# Nanobody swaps against a Micromonospora PASTA domain-containing protein

Target, a PASTA domain-containing protein from Micromonospora: MPVPPLAGLPQATAEGLLTRLGLAYRVVYRPSELPPGTVVGTEPEAGTSVSTDDEVLLIISQADSPTGASPTTPSPTVTSTP

Starting nanobody, numbered sequentially along the chain: QVQLVETGGGLVQAGGSLRLSCAASGSTFGIVFMGWFRQAPGKEREFVATIPDEGDRTYYADSVKGRFTISRDNGKNMVYLQMHSLKPEDTAIYYCAALYYDEDSPDGFYYYWGQGTQVTVSS

In silico complex, binder last:
Amino acid sequence: MPVPPLAGLPQATAEGLLTRLGLAYRVVYRPSELPPGTVVGTEPEAGTSVSTDDEVLLIISQADSPTGASPTTPSPTVTSTP
Amino acid sequence: QVQLVETGGGLVQAGGSLRLSCAASGSTFGIVFMGWFRQAPGKEREFVATIPDEGDRTYYADSVKGRFTISRDNGKNMVYLQMHSLKPEDTAIYYCAALYYDEDSPDGFYYYWGQGTQVTVSS
């Protein structure tokens, strides 16, 4: 079945549609001009045929972040390192 | 094969209310969700609210949460957007949209759009 055209929808709407269609998915975040939490696109792209055994990559707009830092403004400082 | 017609737009004072309606006609059995988008002058079209064809899980843009409610009349292929506490920032053309799935089509999914209805909120 083809990947639905989810770009421009909120993350929750896109996830609900993928679940209803029985498509497995994984969420990633990418910097974008779109409002945070808006779907930027998918991999494979919309219209590409996939099976229900395949995983669709759901790409979500992250606020313009040059480093991918955590979303909280004053982060509660936890000193543990990875 | 799907036609969408919006009604209910108009001029309203800030703090006021409007209810938009969208009637879907044609081959509507393939619609998987319906929703509302809007486009303000000089801005890109933005998401407002969606309601799925099955279930009751509605979604809203953050800018309208708590003020707008989307609902559906299952028997009539009608979707409504109830708007309360309107602000001048809500001024836009409001478009009804439907995502349609046709398993017999090579592209599979299609968006259908209405003509749009103008909502103007005066301060």
């Amino acid at each position: 079945m083809p990947v639905p055209p989810l770009a421009g929808l909120p993350q929750a709407t896109a996830e609900g549609l993928l679940t209803r269609l029985g498509l497995a998915y994984r969420v990633v975040y990418r910097p974008s001009e779109l409002p945070p939490g808006t779907v930027v696109g998918t991999e494979p792209e919309a219209g590409t045929s996939v099976s229900t055994d395949d995983e669709v990559l759901l790409i979500i707009s992250q606020a313009d972040s040059p480093t991918g830092a955590s979303p909280t403004t004053p982060s509660p400082t936890v000193t543990s390192t990875p | 094969q799907v036609q969408l017609v919006e009604t209910g737009g108009g001029l309203v004072q800030a703090g006021g209310s409007l209810r938009l309606s969208c009637a879907a006609s044609g081959s509507t059995f393939g619609i998987v969700f319906m929703g509302w988008f809007r486009q303000a002058p000089g801005k890109e079209r933005e998401f407002v609210a969606t309601i799925p064809d099955e279930g009751d899980r509605t979604y809203y843009a953050d800018s309208v949460k708590g003020r707008f409610t989307i609902s559906r009349d299952n028997g009539k292929n009608m979707v409504y957007l109830q708007m309360h506490s309107l602000k001048p920032e809500d001024t836009a053309i409001y478009y009804c949209a439907a995502l349609y799935y046709d398993e017999d089509s090579p592209d599979g999914f299609y968006y259908y759009w209405g003509q749009g209805t103008q909502v103007t909120v005066s301060s």

All structures and effects on binding came from computational prediction rather than measurement.

## The target's N-terminal stretch and helix

Trial 1 made the nanobody swaps p.Glu54Asp, p.Tyr59Gln and p.Phe109Trp, which likely won on predicted binding against the start and gave the current lead. In CDR3, Trp109 traded target Val3 for Leu17 and hydrogen-bonded to the target's Pro2 backbone, which phenylalanine's ring cannot do. In CDR2, Asp54 kept the salt bridge to target Arg20, while Gln59 lost a hydrogen bond to target Ala12.

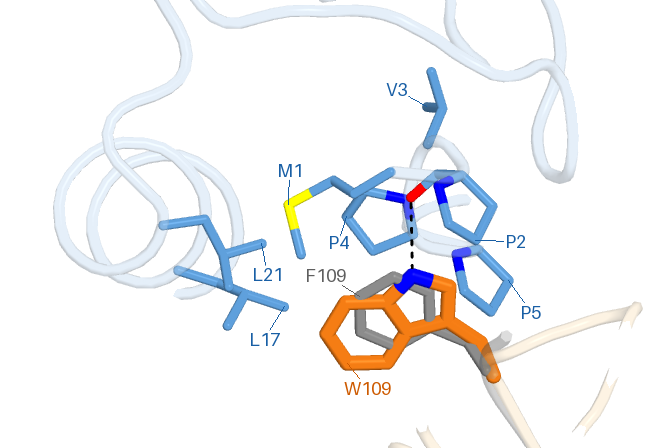
The p.Phe109Trp swap, old side chain gray and new orange, with target Pro2, Pro4, Pro5, Leu17 and Leu21 in blue. Throughout, dashed lines are the polar contacts of just the one model drawn; the text goes by what most predictions agree on, which may be fewer bonds.

Trial 2 combined p.Phe33Leu, p.Pro52Phe and p.Tyr111Trp. Our model estimated that they boosted binding, and they were carried forward. Unlike proline, Phe52 lay against target Thr13, Gly16 and Leu17, where glycine's missing side chain plausibly left room for a ring. Trp111 retained a hydrogen bond to the target's Pro5 backbone and added target Leu9, while Leu33 in CDR1 loosened its contacts.

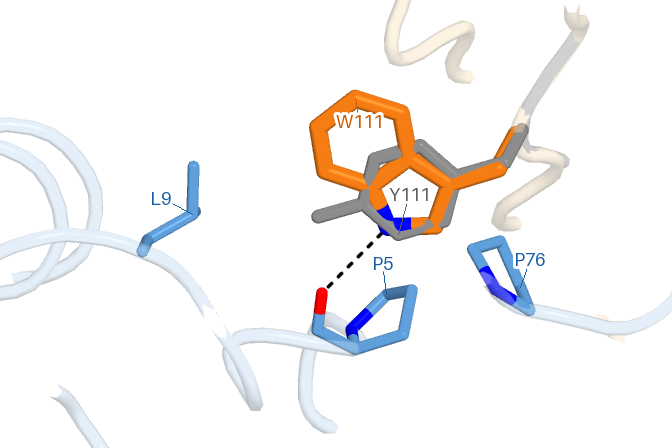
The p.Tyr111Trp swap near target Pro5 and Leu9, with the old binder overlaid on the new pose.

In trial 3, p.Phe52Gln, p.Asp54Tyr and p.Trp109Tyr appeared to impair predicted binding severely, leaving the current lead in place. Polar Gln52 only grazed the target's helix, and Tyr54 had no charge to offer target Arg20. Tyr109 lost target Leu17 and the Pro2 hydrogen bond.

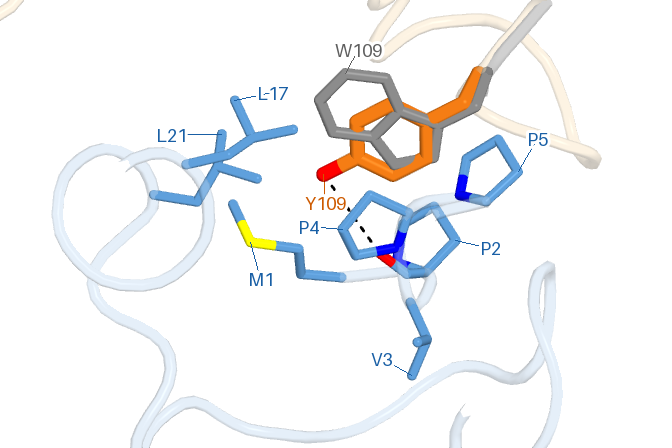
The p.Trp109Tyr swap among target Pro2, Val3, Pro4, Pro5, Leu17 and Leu21.

## CDR2 and CDR3 around target Arg20 and Pro5

In trial 4, p.Phe52Tyr, p.Asp53Asn and p.Asp54Met likely lost to the current lead on predicted binding and were dropped. Tyr52 gained hydrogen bonds to the helix backbone and Met54's backbone bonded to target Arg20, but Asn53 gave up the salt bridge to that arginine. Removing negative charge may have outweighed the new bonds.

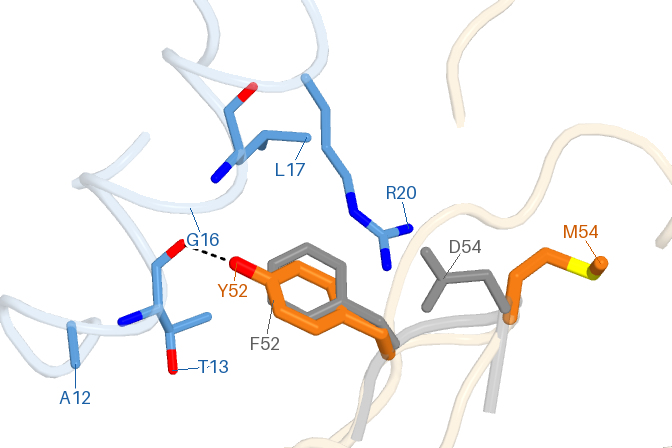
The p.Phe52Tyr and p.Asp54Met swaps beside target Thr13, Gly16, Leu17 and Arg20.

Trial 5 paired p.Arg57Trp with p.Trp109Met. Our model estimated that they diminished binding, so neither was kept. Trp57 settled against target Gly16, but Met109 let go of target Pro2 and Leu17. A flexible chain probably covered this nonpolar patch less well than tryptophan's broad ring.

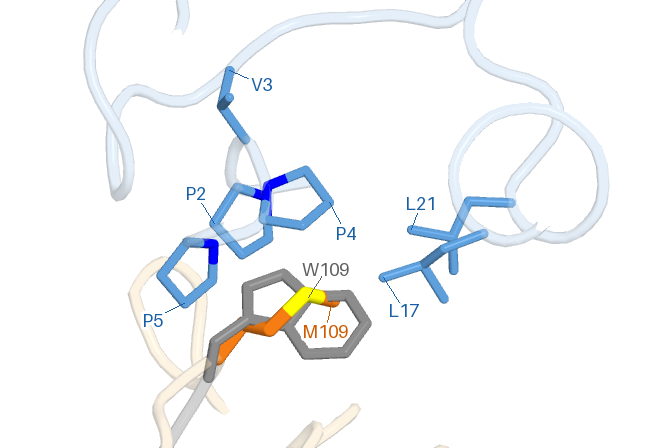
The p.Trp109Met swap near target Pro2, Pro4, Pro5, Leu17 and Leu21.

In trial 6, p.Asp53Arg, p.Leu99Ile and p.Tyr101Met appeared to impair predicted binding greatly and were discarded. Arg53 lost the salt bridge to target Arg20, a residue its positive charge would tend to repel. In CDR3, Ile99 only brushed target Pro5, which leucine had rested against, and Met101 left target Met1 for Leu21.

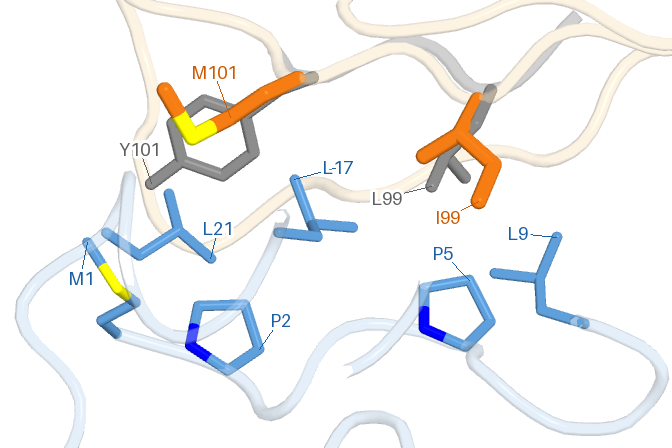
The p.Leu99Ile and p.Tyr101Met swaps with target Met1, Pro5, Leu17 and Leu21.

## The edges of the interface

In trial 7, p.Gly55Asp, p.Asp104Asn and p.Ser105Leu likely beat the current lead on predicted binding and were adopted. None of these positions touched the target consistently before or after, so their own contacts did not explain the gain. Elsewhere, the binder's Asp54 firmed up a salt bridge to target Arg20, and its Asp107 met target Gly47.

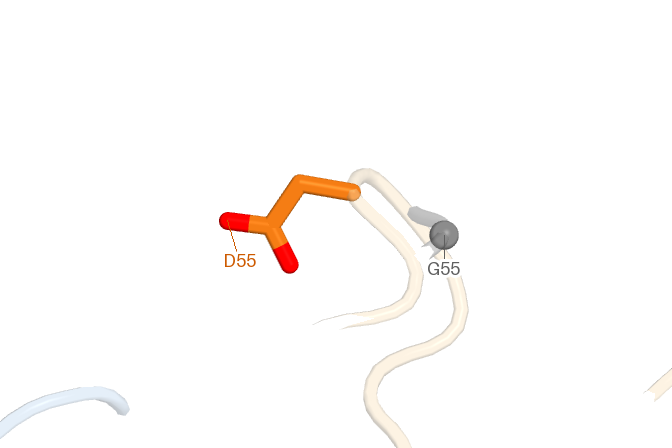
The p.Gly55Asp swap, with no target residue near enough to draw.

Trial 8 introduced p.Arg57Ser and p.Tyr110Leu. Our model estimated that they boosted binding, and both joined the current lead. Arg57 had skimmed target Gly16, whereas Ser57 hydrogen-bonded to target Arg20. That arginine also gained the binder's Asp55 and Phe52 as partners while releasing Asp53 and Val32. Replacing a bulky cation with a small hydroxyl may have let it settle. Position 110, in CDR3, stayed clear of the target.

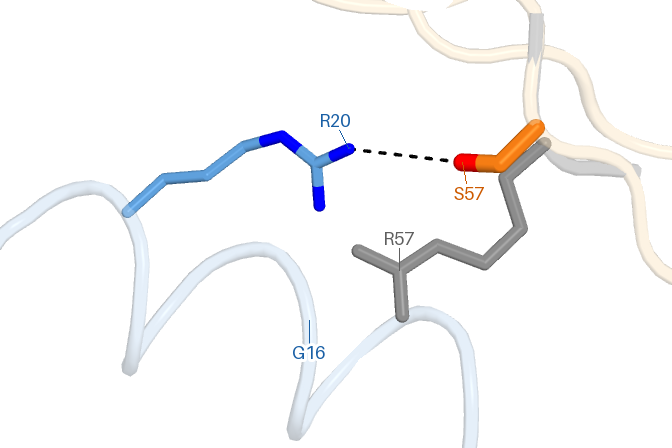
The p.Arg57Ser swap next to target Gly16 and Arg20.

## CDR1 and the neighbouring loops

In trial 9, p.Leu33Tyr, p.Asp55Gln and p.Asp107Ser appeared to impair predicted binding sharply and were rejected. Tyr33 reached beyond target Thr13 to Leu9 and Leu17, but the binder's Thr50 lost its hold on Thr13, perhaps crowded out. Neutral Gln55 forfeited its salt bridge to target Arg20, although the binder's Asp53 regained one, and Ser107 only skimmed target Gly47.

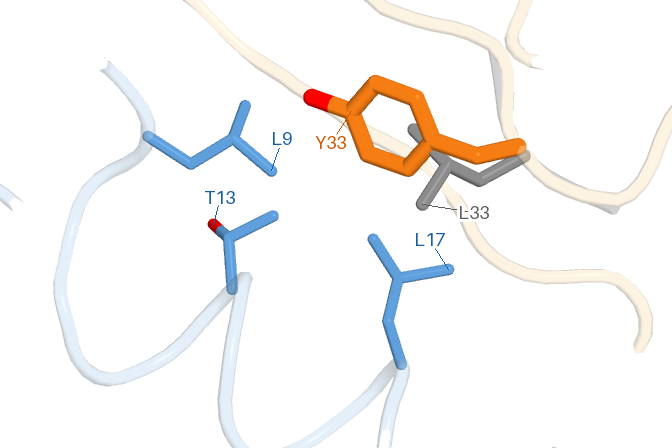
The p.Leu33Tyr swap by target Leu9, Thr13 and Leu17, with the old binder overlaid on the new pose.

In trial 10, p.Leu33Val and p.Tyr101Phe likely lost on predicted binding against the current lead, which stood. The shorter Val33 scarcely reached target Thr13. Phe101 kept tyrosine's contacts with target Met1 and Pro2, so the visible loss lay at 33, though the missing hydroxyl could also have mattered.

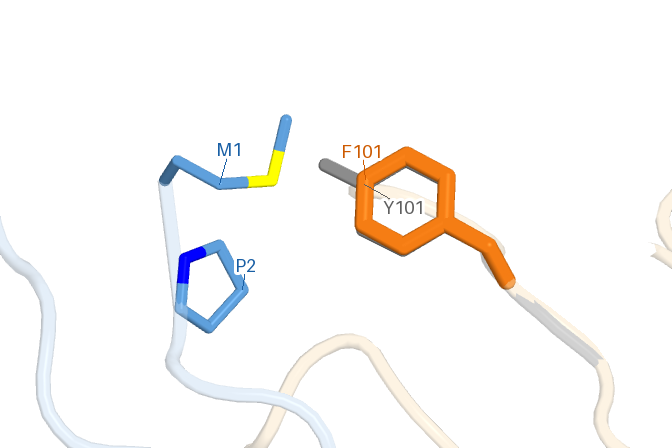
The p.Tyr101Phe swap beside target Met1 and Pro2, with the old binder overlaid on the new pose.

## Ring contacts along the target's helix and prolines

Trial 11 combined p.Phe52Asp, p.Leu99Tyr and p.Asp107Val. Our model estimated that they greatly diminished binding, and they were dropped. The complex could not be placed reliably, so the new contacts were unknown. Charge against the target's helix or extra bulk beside its Pro5 were plausible causes.

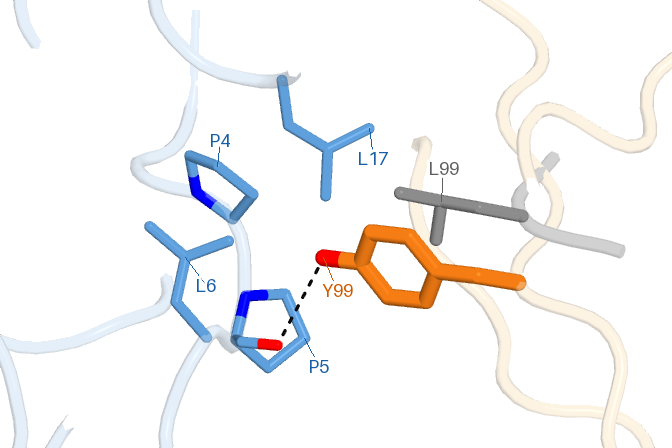
The p.Leu99Tyr swap with target Pro4, Pro5, Leu6 and Leu17.

In trial 12, the reversions p.Phe52Pro, p.Gln59Tyr and p.Trp109Phe appeared to impair predicted binding severely and were set aside. Pro52 abandoned the target's helix, and the binder's Asp55 and Ser57 released target Arg20, which returned to its earlier partners. Tyr59 added target Thr13, while Phe109 lost target Leu17 and the Pro2 hydrogen bond.

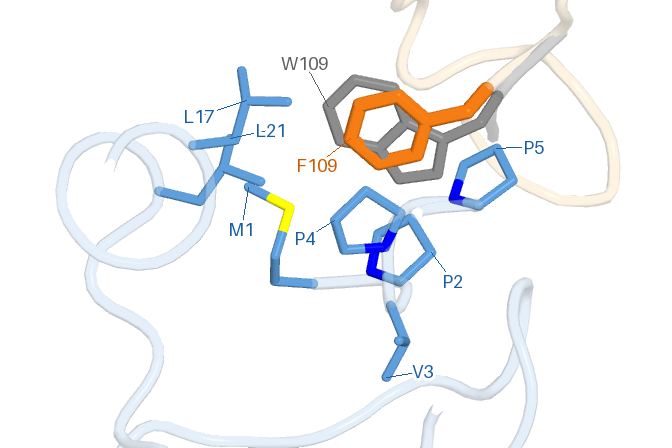
The p.Trp109Phe swap among target Pro2, Val3, Pro4, Pro5, Leu17 and Leu21.

In trial 13, p.Gln59Tyr, p.Asp107Ala and p.Trp109Phe likely lost heavily on predicted binding against the current lead and were not retained. Tyr59 touched target Ala12 as glutamine had, and Phe109 again lacked tryptophan's hydrogen bond and reach. Small Ala107 kept only a faint contact with target Gly47.

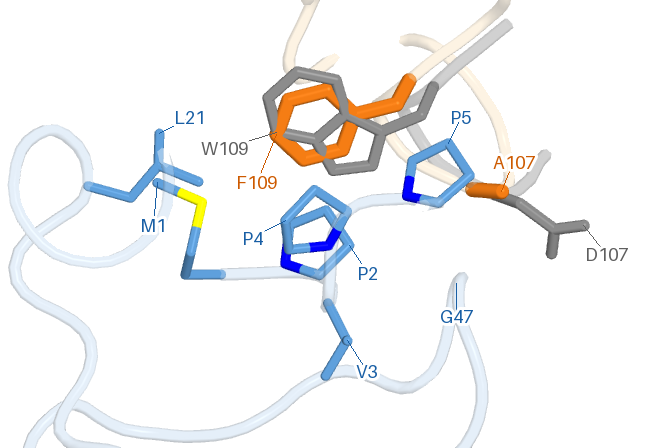
The p.Trp109Phe and p.Asp107Ala swaps with target Pro2, Pro4, Pro5, Leu21 and Gly47.

Trial 14 made only p.Gln59Tyr and p.Trp109Phe. Our model estimated that they diminished binding, so the current lead remained. Tyr59 gained target Thr13, while Phe109 again gave up target Leu17 and the Pro2 bond. The loss was milder than in trials 12 and 13, each of which differed by one extra swap, implying that Phe52 and Asp107 each contributed in this background.

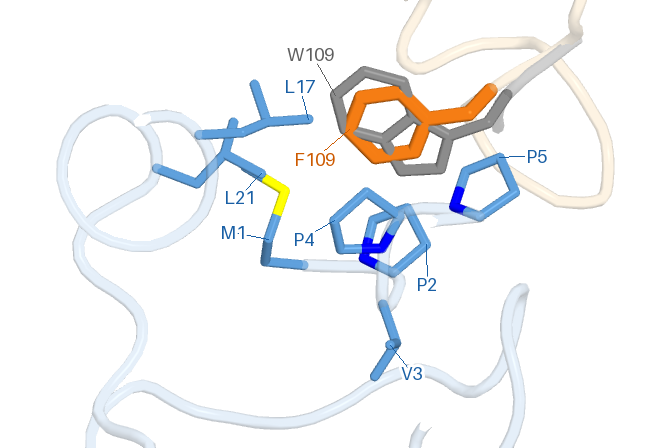
The p.Trp109Phe swap near target Pro2, Pro4, Pro5, Leu17 and Leu21.

In trial 15, p.Trp109Ile and p.Trp111Leu appeared to impair predicted binding greatly and were discarded. Ile109 retained only target Pro2 and Pro4, Leu111 only target Pro5, and both hydrogen bonds to the target's backbone vanished. These aliphatic chains probably could not replace rings that both covered prolines and donated bonds.

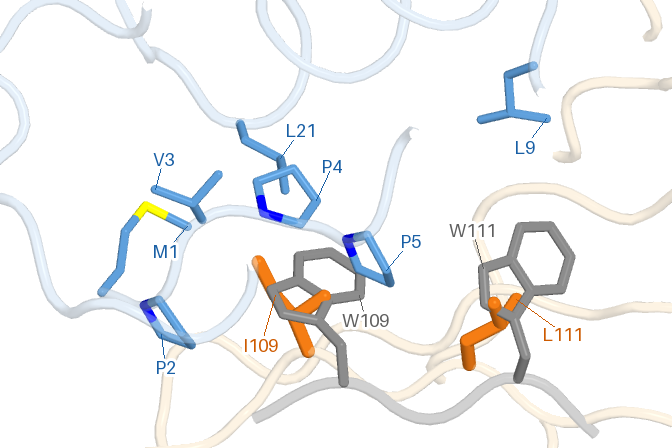
The p.Trp109Ile and p.Trp111Leu swaps with target Pro2, Pro4, Pro5, Leu9 and Leu21.

## Target Thr13, Arg20 and Gly47

In trial 16, p.Phe52Leu, p.Asp55Tyr and p.Tyr101Phe likely lost to the current lead on predicted binding and were dropped. Leu52 held target Thr13 and Gly16 but fell short of Leu17 and Arg20. That arginine also lost its bonds to binder positions 55 and 57, suggesting that ring and charge had held it together. Phe101 preserved tyrosine's contacts.

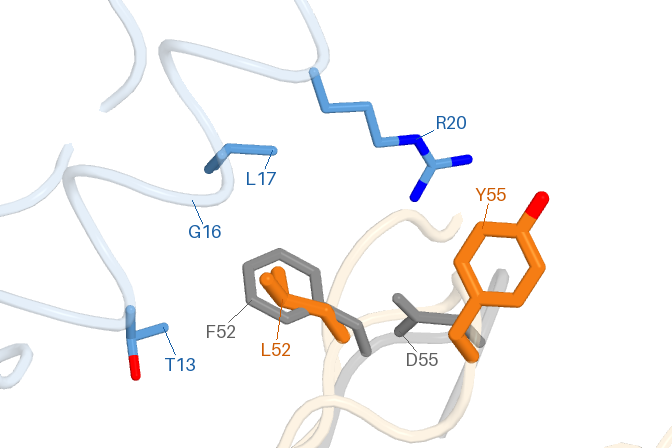
The p.Phe52Leu and p.Asp55Tyr swaps beside target Thr13, Gly16, Leu17 and Arg20.

Trial 17 combined p.Leu33Gly, p.Ser57Asn and p.Asp107Thr. Our model estimated that they diminished binding, and none was kept. Gly33 had no side chain for target Thr13, Asn57 lost the hydrogen bond to target Arg20, and the binder's Phe52 covered less of the helix. Thr107 still met target Gly47, so the visible losses lay in CDR1 and CDR2.

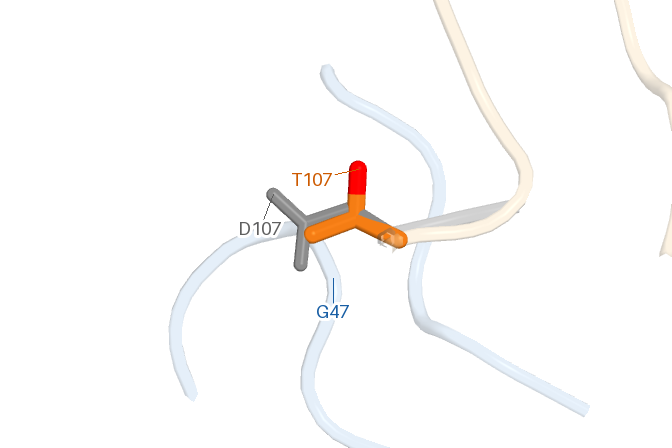
The p.Asp107Thr swap next to target Gly47.

## The whole interface

The best design carried the swaps of trials 1, 2, 7 and 8. Its predicted binding was far better than the start's, and its interface was modelled with confidence.

Final nanobody: QVQLVETGGGLVQAGGSLRLSCAASGSTFGIVLMGWFRQAPGKEREFVATIFDDDDSTQYADSVKGRFTISRDNGKNMVYLQMHSLKPEDTAIYYCAALYYDENLPDGWLWYWGQGTQVTVSS

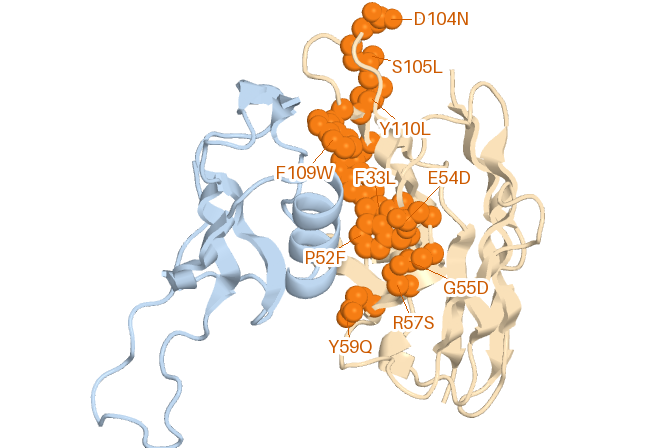
The final complex, target pale blue and binder pale orange, with side chains that differ from the start as orange spheres.

Because swaps came in groups, most single preferences remained inferences. Over the target's N-terminal prolines and nearby leucines, the predictions favored tryptophans at binder positions 109 and 111, offering broad rings and hydrogen bonds to the backbone, supported by Leu99 and Tyr101. Along the target's helix, they favored a nonpolar ring at 52, with Leu33 and Thr50 meeting target Thr13. Target Arg20 was best served by acidic side chains at 54 and 55 and a small hydroxyl at 57. At the edges, the binder's Phe47, Gln59 and Asp107 met target Pro10, Ala12 and Gly47, respectively.

The predictions disfavored designs that shrank either tryptophan, replaced Phe52, made position 33 much larger or smaller, cut Asp107 back to alanine, or neutralized or reversed the negative charge facing target Arg20.